Researcher: The target is a bacterial protein with a glyoxalase-like domain, and the binder is an antibody Fv, with each chain numbered sequentially.
Target: MFDHVIKVAFVVEDVAQAVEFYTQTLDLEVEARYPSGAGQGEDFVFLKSKTIYVELLPRKAMGGAPVGFHHLAFKADNVDTRLAELKRRGATITAEAFDAGVGGIRLGDFEGPGGVLLRLFSKPGL
Starting binder: VH: EVQLVESGGGLVQPGGSLRLSCAASGFTIKYGWMHWVRQAPGKGLEWLGEIAPRAGETDYADSVKGRFTISADTSKNTAYLQMNSLRAEDTAVYYCARSGFSYGGRALQYWGQGTLVTVSS VL: DIQMTQSPSSLSASVGDRVTITCRASQDIIYFLAWYQQKPGKAPKLLIYSASTLQSGVPSRFSGSGSGTDFTLTISSLQPEDFATYYCQQYYDLPFTFGQGTKVEIK

Modelled complex:
């Protein structure tokens, strides 16, 4: 179905404070930032670990999603094909495949047990 | 496969009220935003407001703030526009639209076909 | 509020022409700009988002460019089905706002 878990994403209230914690306390490195459109400093932030990314999602950009764990992302070589197969297997699709508009990222979302948000993710070079 | 269907439009007198519905199919409205946009006859598009159905958070354009209320019922997969204190200038086709929550995703990806509201004495 | 100004308000063109429509924001909106196509009696259809990203199923003759305050929609070779009204829209800051529209008519 897909290669591996590539990213865990968290909604945070204060992006700058969260970046400071992950970089200073946990020694992760900022890999990329993308403006969210929710104001100055309210960026989506990718933090690199050895194996997976930690993504910080500014709460202001997330439609009232609660602070804390938001979604798990799985690497997929072809997001469109994998989403179609997930639908055939009975998964509830919550977002059809689309381009994120940044980084060459393609996304598609589905719901796991308990209403957890799951994401298929592809990006050139990963 | 994704479909938005507005209903509830019609003729109403000035000062009256009307409630529009936007029924969604092919996706769940729980995640992302539902929007209302109107277009007066022969005129351009005007964004009216949005709701994030998961938390119920709303925002409105100044032209309708205080008169219009957006709500959602995620169990019915439906968004609503309650319009009060209607005026002649509220005469328009009313569209619902949907956007996601990702990076560049607040663009209005899916649109209904619209429902006409006419405010006339 | 962020004002969006489109130019021109209308144009006449022939099939095969290159068409360019511009959109100017009153403030820096980075790349949070969308383009929509609307045919008479129909709902708008998303063409481009994030200034330059084509929506799925939109023909490659459509392209968008620009960032900051100045944006352009280009149709590289106009087709009969492209005669419509085109709107830009910023989604950088609330309230979201549209340009006044550009009507593309057959010459």
């Amino acid at each position: 179905m897909f290669d591996h878990v590539i990213k865990v994403a968290f909604v945070v209230e204060d992006v700058a404070q969260a970046v400071e914690f992950y970089t200073q306390t946990l020694d992760l490195e900022v890999e990329a930032r993308y403006p969210s459109g929710a104001g100055q400093g309210e960026d989506f932030v990718f933090l690199k670990s050895k194996t997976i990314y930690v993504e910080l999602l500014p709460r202001k950009a997330m439609g009232g999603a609660p602070v804390g764990f938001h979604h798990l992302a799985f690497k997929a070589d072809n997001v469109d094909t994998r989403l179609a197969e997930l639908k055939r297997r009975g998964a509830t699709i919550t977002a059809e495949a689309f381009d994120a508009g940044v980084g060459g990222i393609r996304l598609g979302d589905f719901e796991g047990p308990g209403g957890v948000l799951l994401r298929l993710f592809s990006k050139p070079g990963l | 496969e994704v479909q938005l269907v507005e209903s509830g439009g019609g003729l109403v007198q000035p000062g009256g009220s009307l409630r529009l519905s936007c029924a969604a199919s092919g996706f769940t409205i729980k995640y992302g935003w539902m929007h209302w946009v109107r277009q007066a006859p022969g005129k351009g598009l005007e964004w009216l407001g949005e709701i994030a159905p998961r938390a119920g958070e709303t925002d409105y354009a100044d032209s309708v703030k205080g008169r219009f209320t957006i709500s959602a019922d995620t169990s019915k997969n439906t968004a609503y526009l309650q319009m009060n204190s209607l005026r002649a200038e509220d005469t328009a086709v009313y569209y619902c639209a949907r956007s996601g929550f990702s990076y560049g995703g607040r663009a209005l990806q899916y649109w209904g076909q619209g429902t006409l509201v006419t405010v006339s004495s | 509020d962020i004002q969006m100004t489109q130019s021109p308000s209308s144009l006449s063109a022939s099939v095969g022409d290159r068409v360019t429509i511009t959109c100017r924001a009153s403030q820096d909106i980075i790349y949070f700009l969308a383009w929509y196509q609307q045919k008479p009696g129909k709902a708008p259809k998303l063409l481009i988002y994030s200034a330059s990203t084509l929506q799925s199923g939109v023909p490659s003759r459509f392209s968008g460019s620009g960032s900051g305050t100045d944006f352009t929609l280009t149709i590289s070779s106009l087709q009969p089905e492209d005669f419509a009204t085109y709107y830009c829209q910023q989604y950088y800051d609330l309230p979201f706002t549209f340009g006044q529209g550009t009507k593309v008519e057959i010459k």
What is the site like?

Modeller: Target strands bearing F44, F46, E55 and R119 are bordered by loops around P35, G63 and A100. Heavy CDR-H3 reaches the strands, while other binder loops meet the rim. All structures and effects on binding here are computed estimates, not measurements. Each step alters the template, meaning the best design so far.

Researcher: Does heavy R54L improve the fit?

Modeller: No, predicted binding is about the same. In CDR-H2, R54 lies against target P66, whereas leucine finds no steady partner. Heavy-chain hydrogen bonds to target T94 and R119 also disappear, so the contacts don't explain the tie. The template keeps arginine.

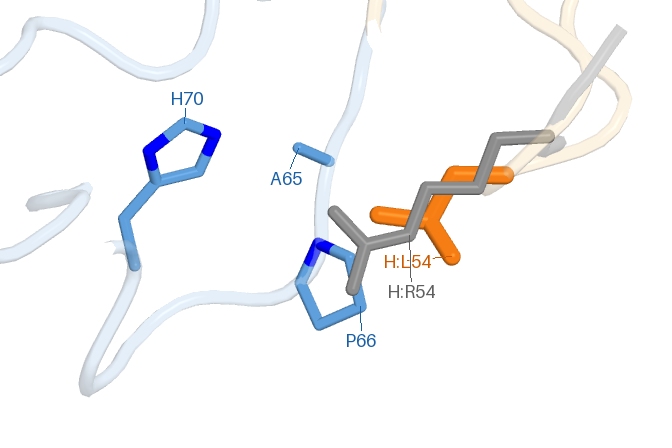
Heavy R54L near target A65, P66 and H70, with the old side chain gray, the new one orange and the target blue. These views use one predicted model apiece and draw its polar contacts as dashes; only those that persist from model to model count as bonds in the text.

Researcher: Say we put in heavy F101L. Gain, loss or no real change?

Modeller: A predicted loss, so F101 stays. This CDR-H3 ring nestles against target M62, H70, L117 and R119. Leucine makes only a backbone hydrogen bond to R119, and heavy S102 loses its own bond there. The smaller side chain probably cannot span this broad patch.

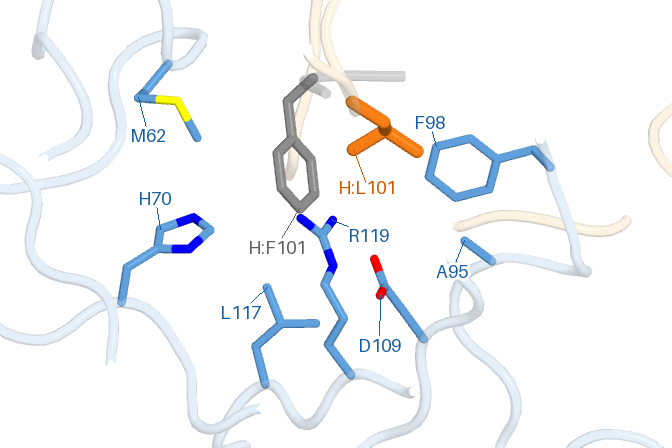
Heavy F101L among target M62, H70, L117 and R119.

Researcher: Do light Y31L and F32N together strengthen binding?

Modeller: No, predicted binding gets far weaker, and both are dropped. In CDR-L1, Y31 touches target V102 and F32 covers target P35, S36 and G37. The variant has no reliable placement. Losing two aromatic faces may be responsible, but this step cannot divide the blame.

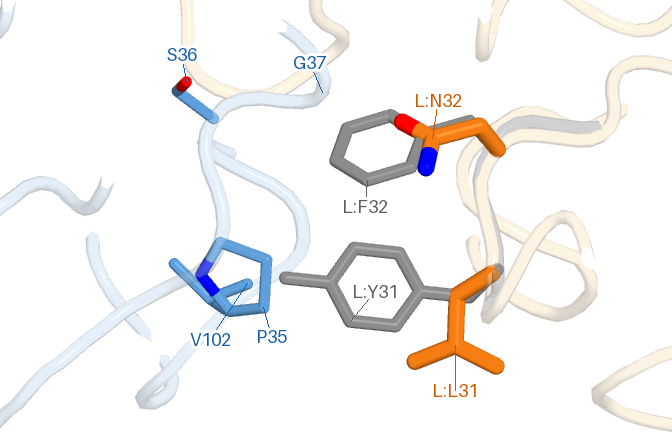
Light Y31L and F32N, laid onto the earlier pose, beside target P35, S36, G37 and V102.

Researcher: Does heavy A52N give better affinity than the template has?

Modeller: No, expected affinity is far poorer, so alanine remains. This CDR-H2 methyl group sits against target G63, and with asparagine the docking becomes uncertain. A larger, polar group presumably fits badly so near the target's backbone.

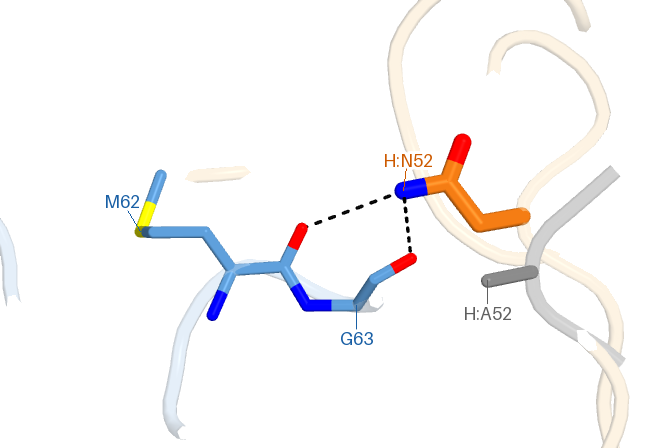
Heavy A52N beside target M62 and G63.

Researcher: Does heavy W33D make the surfaces more complementary?

Modeller: No, modelled binding worsens sharply. W33, in CDR-H1, spreads across target A61, M62 and G63, while the aspartate variant finds no convincing pose. A short, charged group is probably a poor cover for that nonpolar stretch. Tryptophan stays.

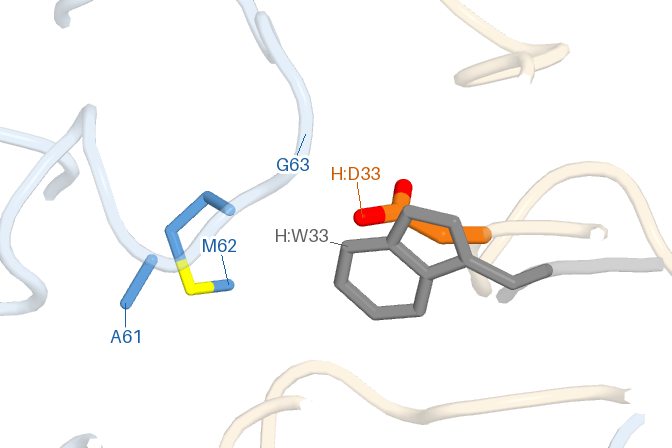
Heavy W33D against target A61, M62 and G63.

Researcher: Suppose we make light F32D. Gain or loss?

Modeller: A large predicted loss, and it is discarded. The phenylalanine rests on target P35 through G37, but with aspartate the complex cannot be placed with confidence. Proline and glycine suit a flat ring and offer no countercharge to an acid.

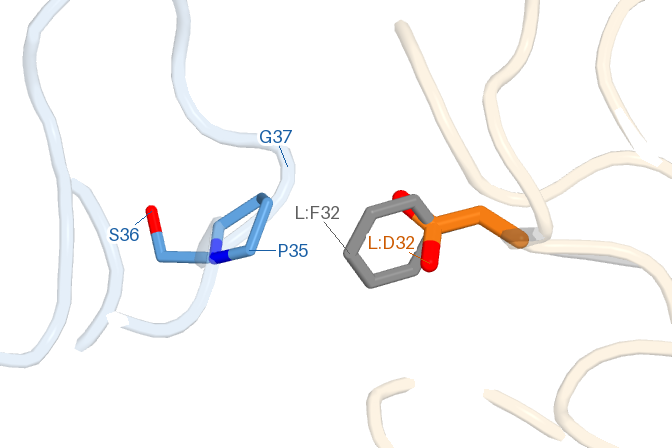
Light F32D, laid onto the earlier pose, by target P35, S36 and G37.

Researcher: Does light F32S tighten binding?

Modeller: No, binding is predicted to weaken, though less than with aspartate, and the pose is again doubtful. Serine is neutral, so charge alone cannot explain the trouble here. Every replacement tried removes the ring from target P35 through G37, which is the likely common cost. F32 stays.

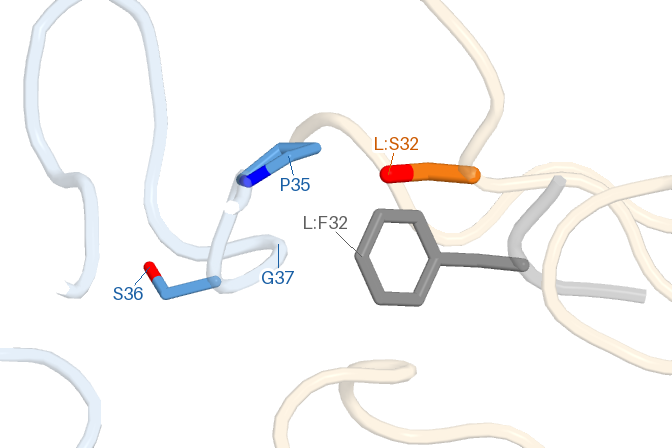
Light F32S by target P35, S36 and G37.

Researcher: Does heavy G105Q raise affinity above the template's?

Modeller: Yes, predicted affinity is far better. This CDR-H3 glycine has no steady contact, whereas glutamine leans on target F98 and A100 and hydrogen-bonds to the A100 backbone. Heavy S102 also reaches target L107, and light Y31 reaches target P35. Heavy G104 gives up its bond to A100, and heavy F101 leaves target R119, but filling unused space seems to outweigh that. The template now carries Q105.

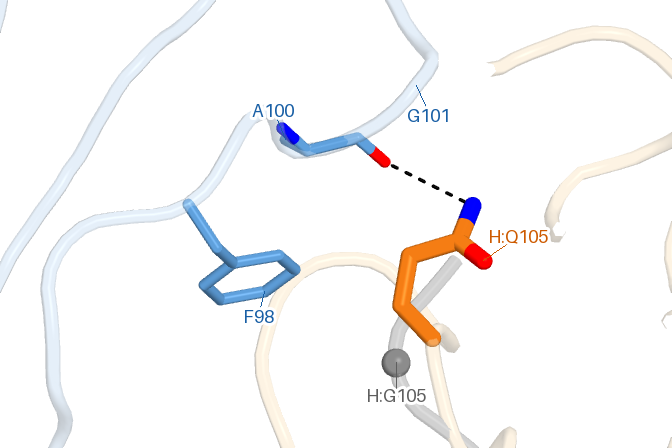
Heavy G105Q beside target F98, A100 and G101.

Researcher: Does heavy Y103F improve complementarity?

Modeller: No, computed binding is much worse. This CDR-H3 tyrosine sits among target Y34, F44, F46, A100, V102, I105 and L107, and hydrogen-bonds to target E55. Phenylalanine retains only F44 and F46, and heavy Q105 loses hold of A100. Since only the hydroxyl is removed, its bond to E55 probably seats the ring and steadies the loop. Tyrosine is kept.

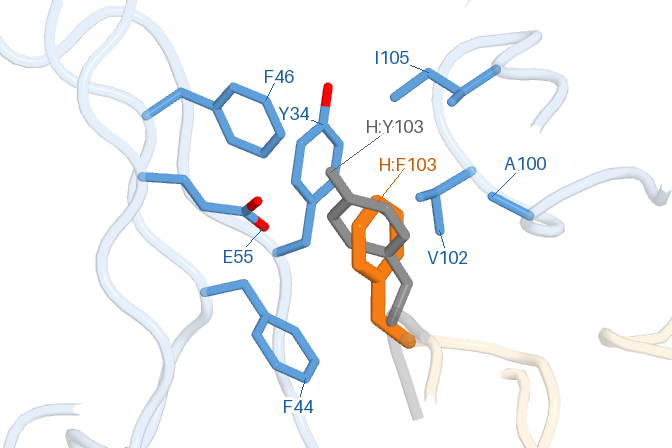
Heavy Y103F among target Y34, F44, F46 and E55.

Researcher: Say we combine heavy K30S and Y103A. Which way does binding go?

Modeller: Steeply down in the prediction, so neither is kept. K30, in CDR-H1, has no steady contact, while alanine at 103 removes both ring and hydroxyl. No trustworthy pose emerges. Emptying that pocket is the likelier cause, though K30S is not tested separately.

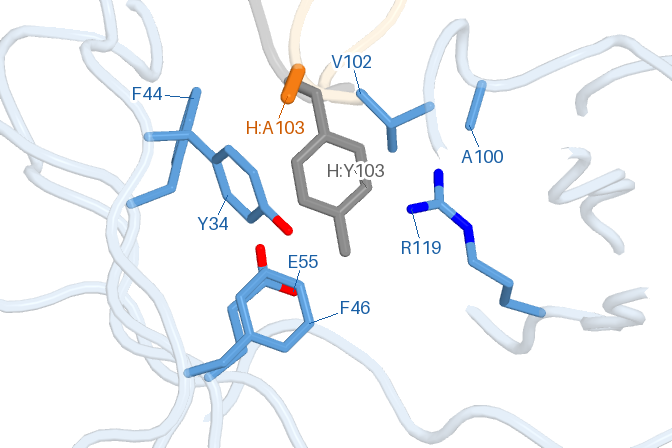
Heavy Y103A among target Y34, F44, F46 and E55.

Researcher: Does light Y31V strengthen binding?

Modeller: No, it is expected to be far weaker. Y31 now bridges target P35 and V102, on separate loops, and with valine the placement is unreliable. Valine, like the earlier leucine, is hydrophobic but probably lacks the reach. Y31 remains.

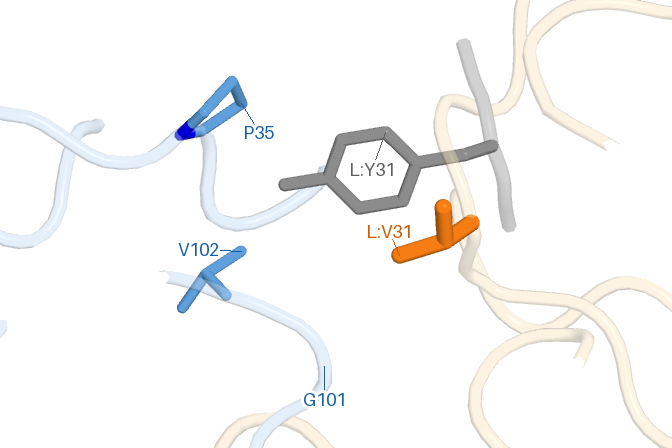
Light Y31V near target P35, G101 and V102.

Researcher: Do heavy A55R and light T53I give better affinity?

Modeller: No, predicted affinity is far poorer, with no dependable pose, and both are rejected. Heavy A55, in CDR-H2, sits against target G64, while light T53, in CDR-L2, only grazes target D99 and G101. Arginine might crowd the glycine loop or repel target R59, but isoleucine could contribute too.

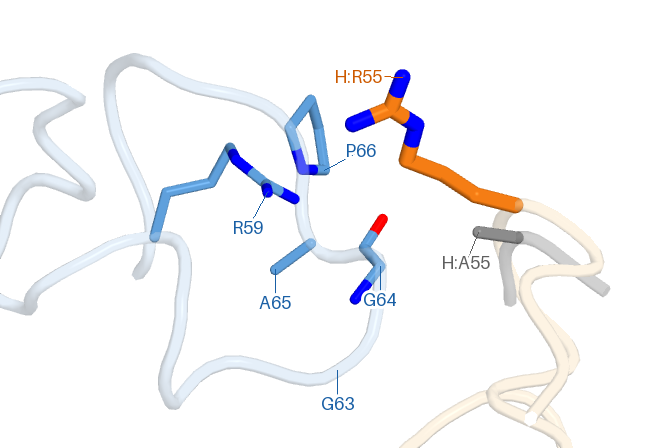
Heavy A55R near target R59, G63 and G64.

Researcher: Do heavy I29R and A107P improve the fit?

Modeller: Yes, predicted binding improves, and both join the template. Neither original residue has a steady contact. R29, in CDR-H1, lies against target F98 and forms a salt bridge with target D109, despite the nearby positive charge of target R119. P107, in CDR-H3, stays out of contact. The pose shifts: heavy T28 bonds to the target T94 backbone, and heavy Y31 trades target T94, E111 and G115 for G64 and A65. Arginine may supply the gain, or proline may help by shaping its loop; the pair cannot be separated.

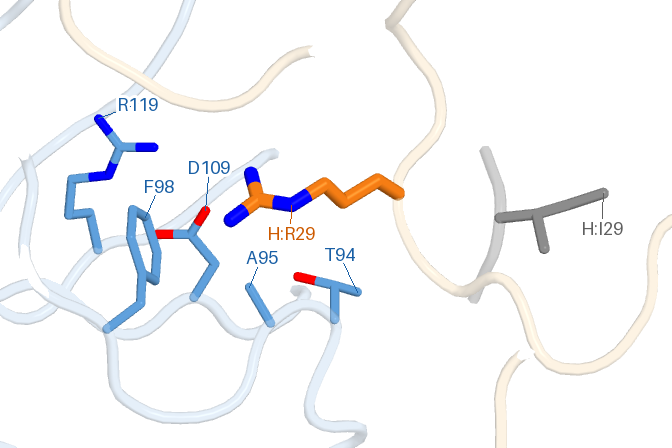
Heavy I29R near target F98, D109 and R119.

Researcher: Suppose we introduce light L94F. Gain, loss or neither?

Modeller: A predicted gain, and it is carried forward. Neither side chain at this CDR-L3 position touches the target steadily. Light Y92, however, gains a backbone-to-backbone hydrogen bond with target A38, while heavy Y103 loses target L107. The effect may be indirect, through the shape of CDR-L3.

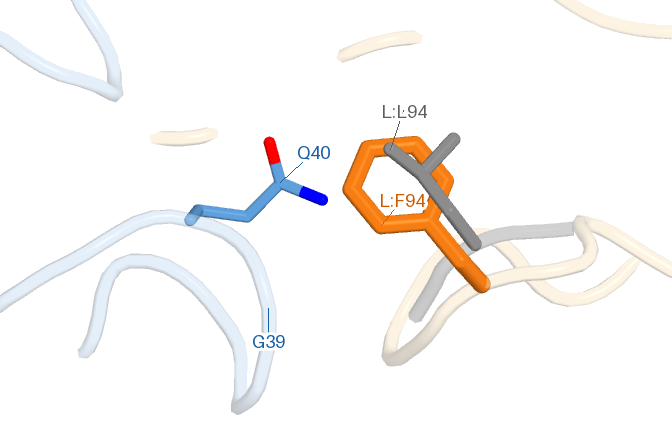
Light L94F with target G39 and Q40.

Researcher: Do light T53G and F94I strengthen binding?

Modeller: No, modelled binding gets far weaker, so neither is adopted. T53 rests on target D99, which glycine only brushes, and position 94 still makes no steady contact. Heavy T28 loses its bond to target T94, heavy R29 leaves target F98, and heavy Y103 leaves target Y34. Other contacts appear, including a restored bond from heavy Q105 to target A100, so the size of the drop is poorly explained and neither substitution can be singled out.

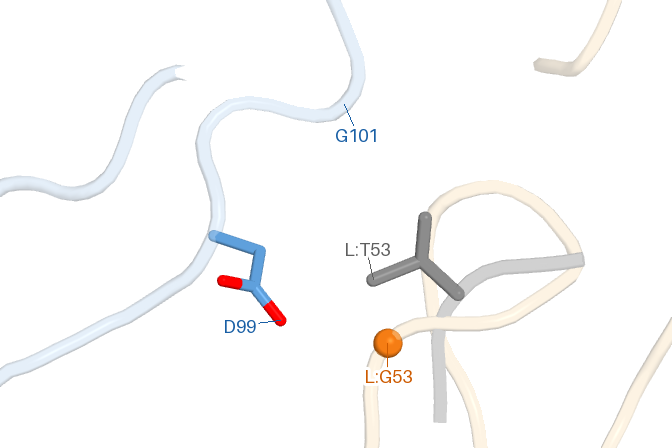
Light T53G beside target D99 and G101.

Researcher: Which design is best overall?

Modeller: The one with heavy I29R, G105Q and A107P plus light L94F. It has a confidently modelled interface and is predicted to bind far better than the start.
Final binder: VH: EVQLVESGGGLVQPGGSLRLSCAASGFTRKYGWMHWVRQAPGKGLEWLGEIAPRAGETDYADSVKGRFTISADTSKNTAYLQMNSLRAEDTAVYYCARSGFSYGQRPLQYWGQGTLVTVSS VL: DIQMTQSPSSLSASVGDRVTITCRASQDIIYFLAWYQQKPGKAPKLLIYSASTLQSGVPSRFSGSGSGTDFTLTISSLQPEDFATYYCQQYYDFPFTFGQGTKVEIK

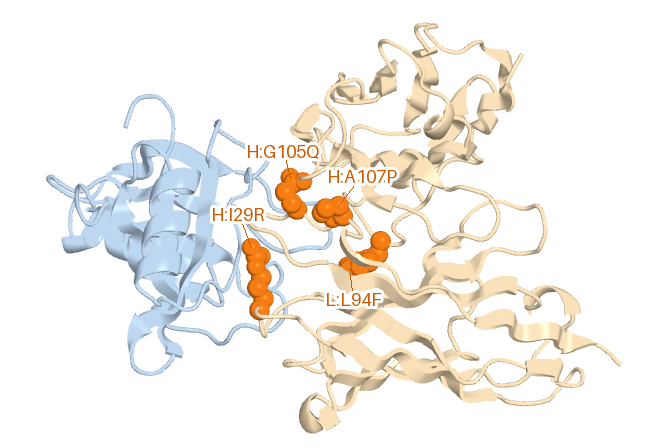
The whole final complex, with the target pale blue, the binder pale orange and side chains that differ from the start as orange spheres.

Researcher: What does this target want from a binder?

Modeller: The predictions favor tyrosine at heavy 103, with its ring against target F44 and F46 and its hydroxyl on target E55. They favor broad aromatics on the rim: heavy W33 over target A61 through G63, light F32 over target P35 through G37, and light Y31 between target P35 and V102. Heavy 52 suits a small residue, and heavy 55 may too.

They also favor glutamine over glycine at heavy 105 and phenylalanine over leucine at heavy 101 and light 94, although none of these holds a steady contact in the final model. Heavy R29, against target F98, is supported only together with heavy P107. Avoid shrinking the aromatics, putting acids against the nonpolar loop stretches, crowding target G63, or removing the hydroxyl that meets target E55.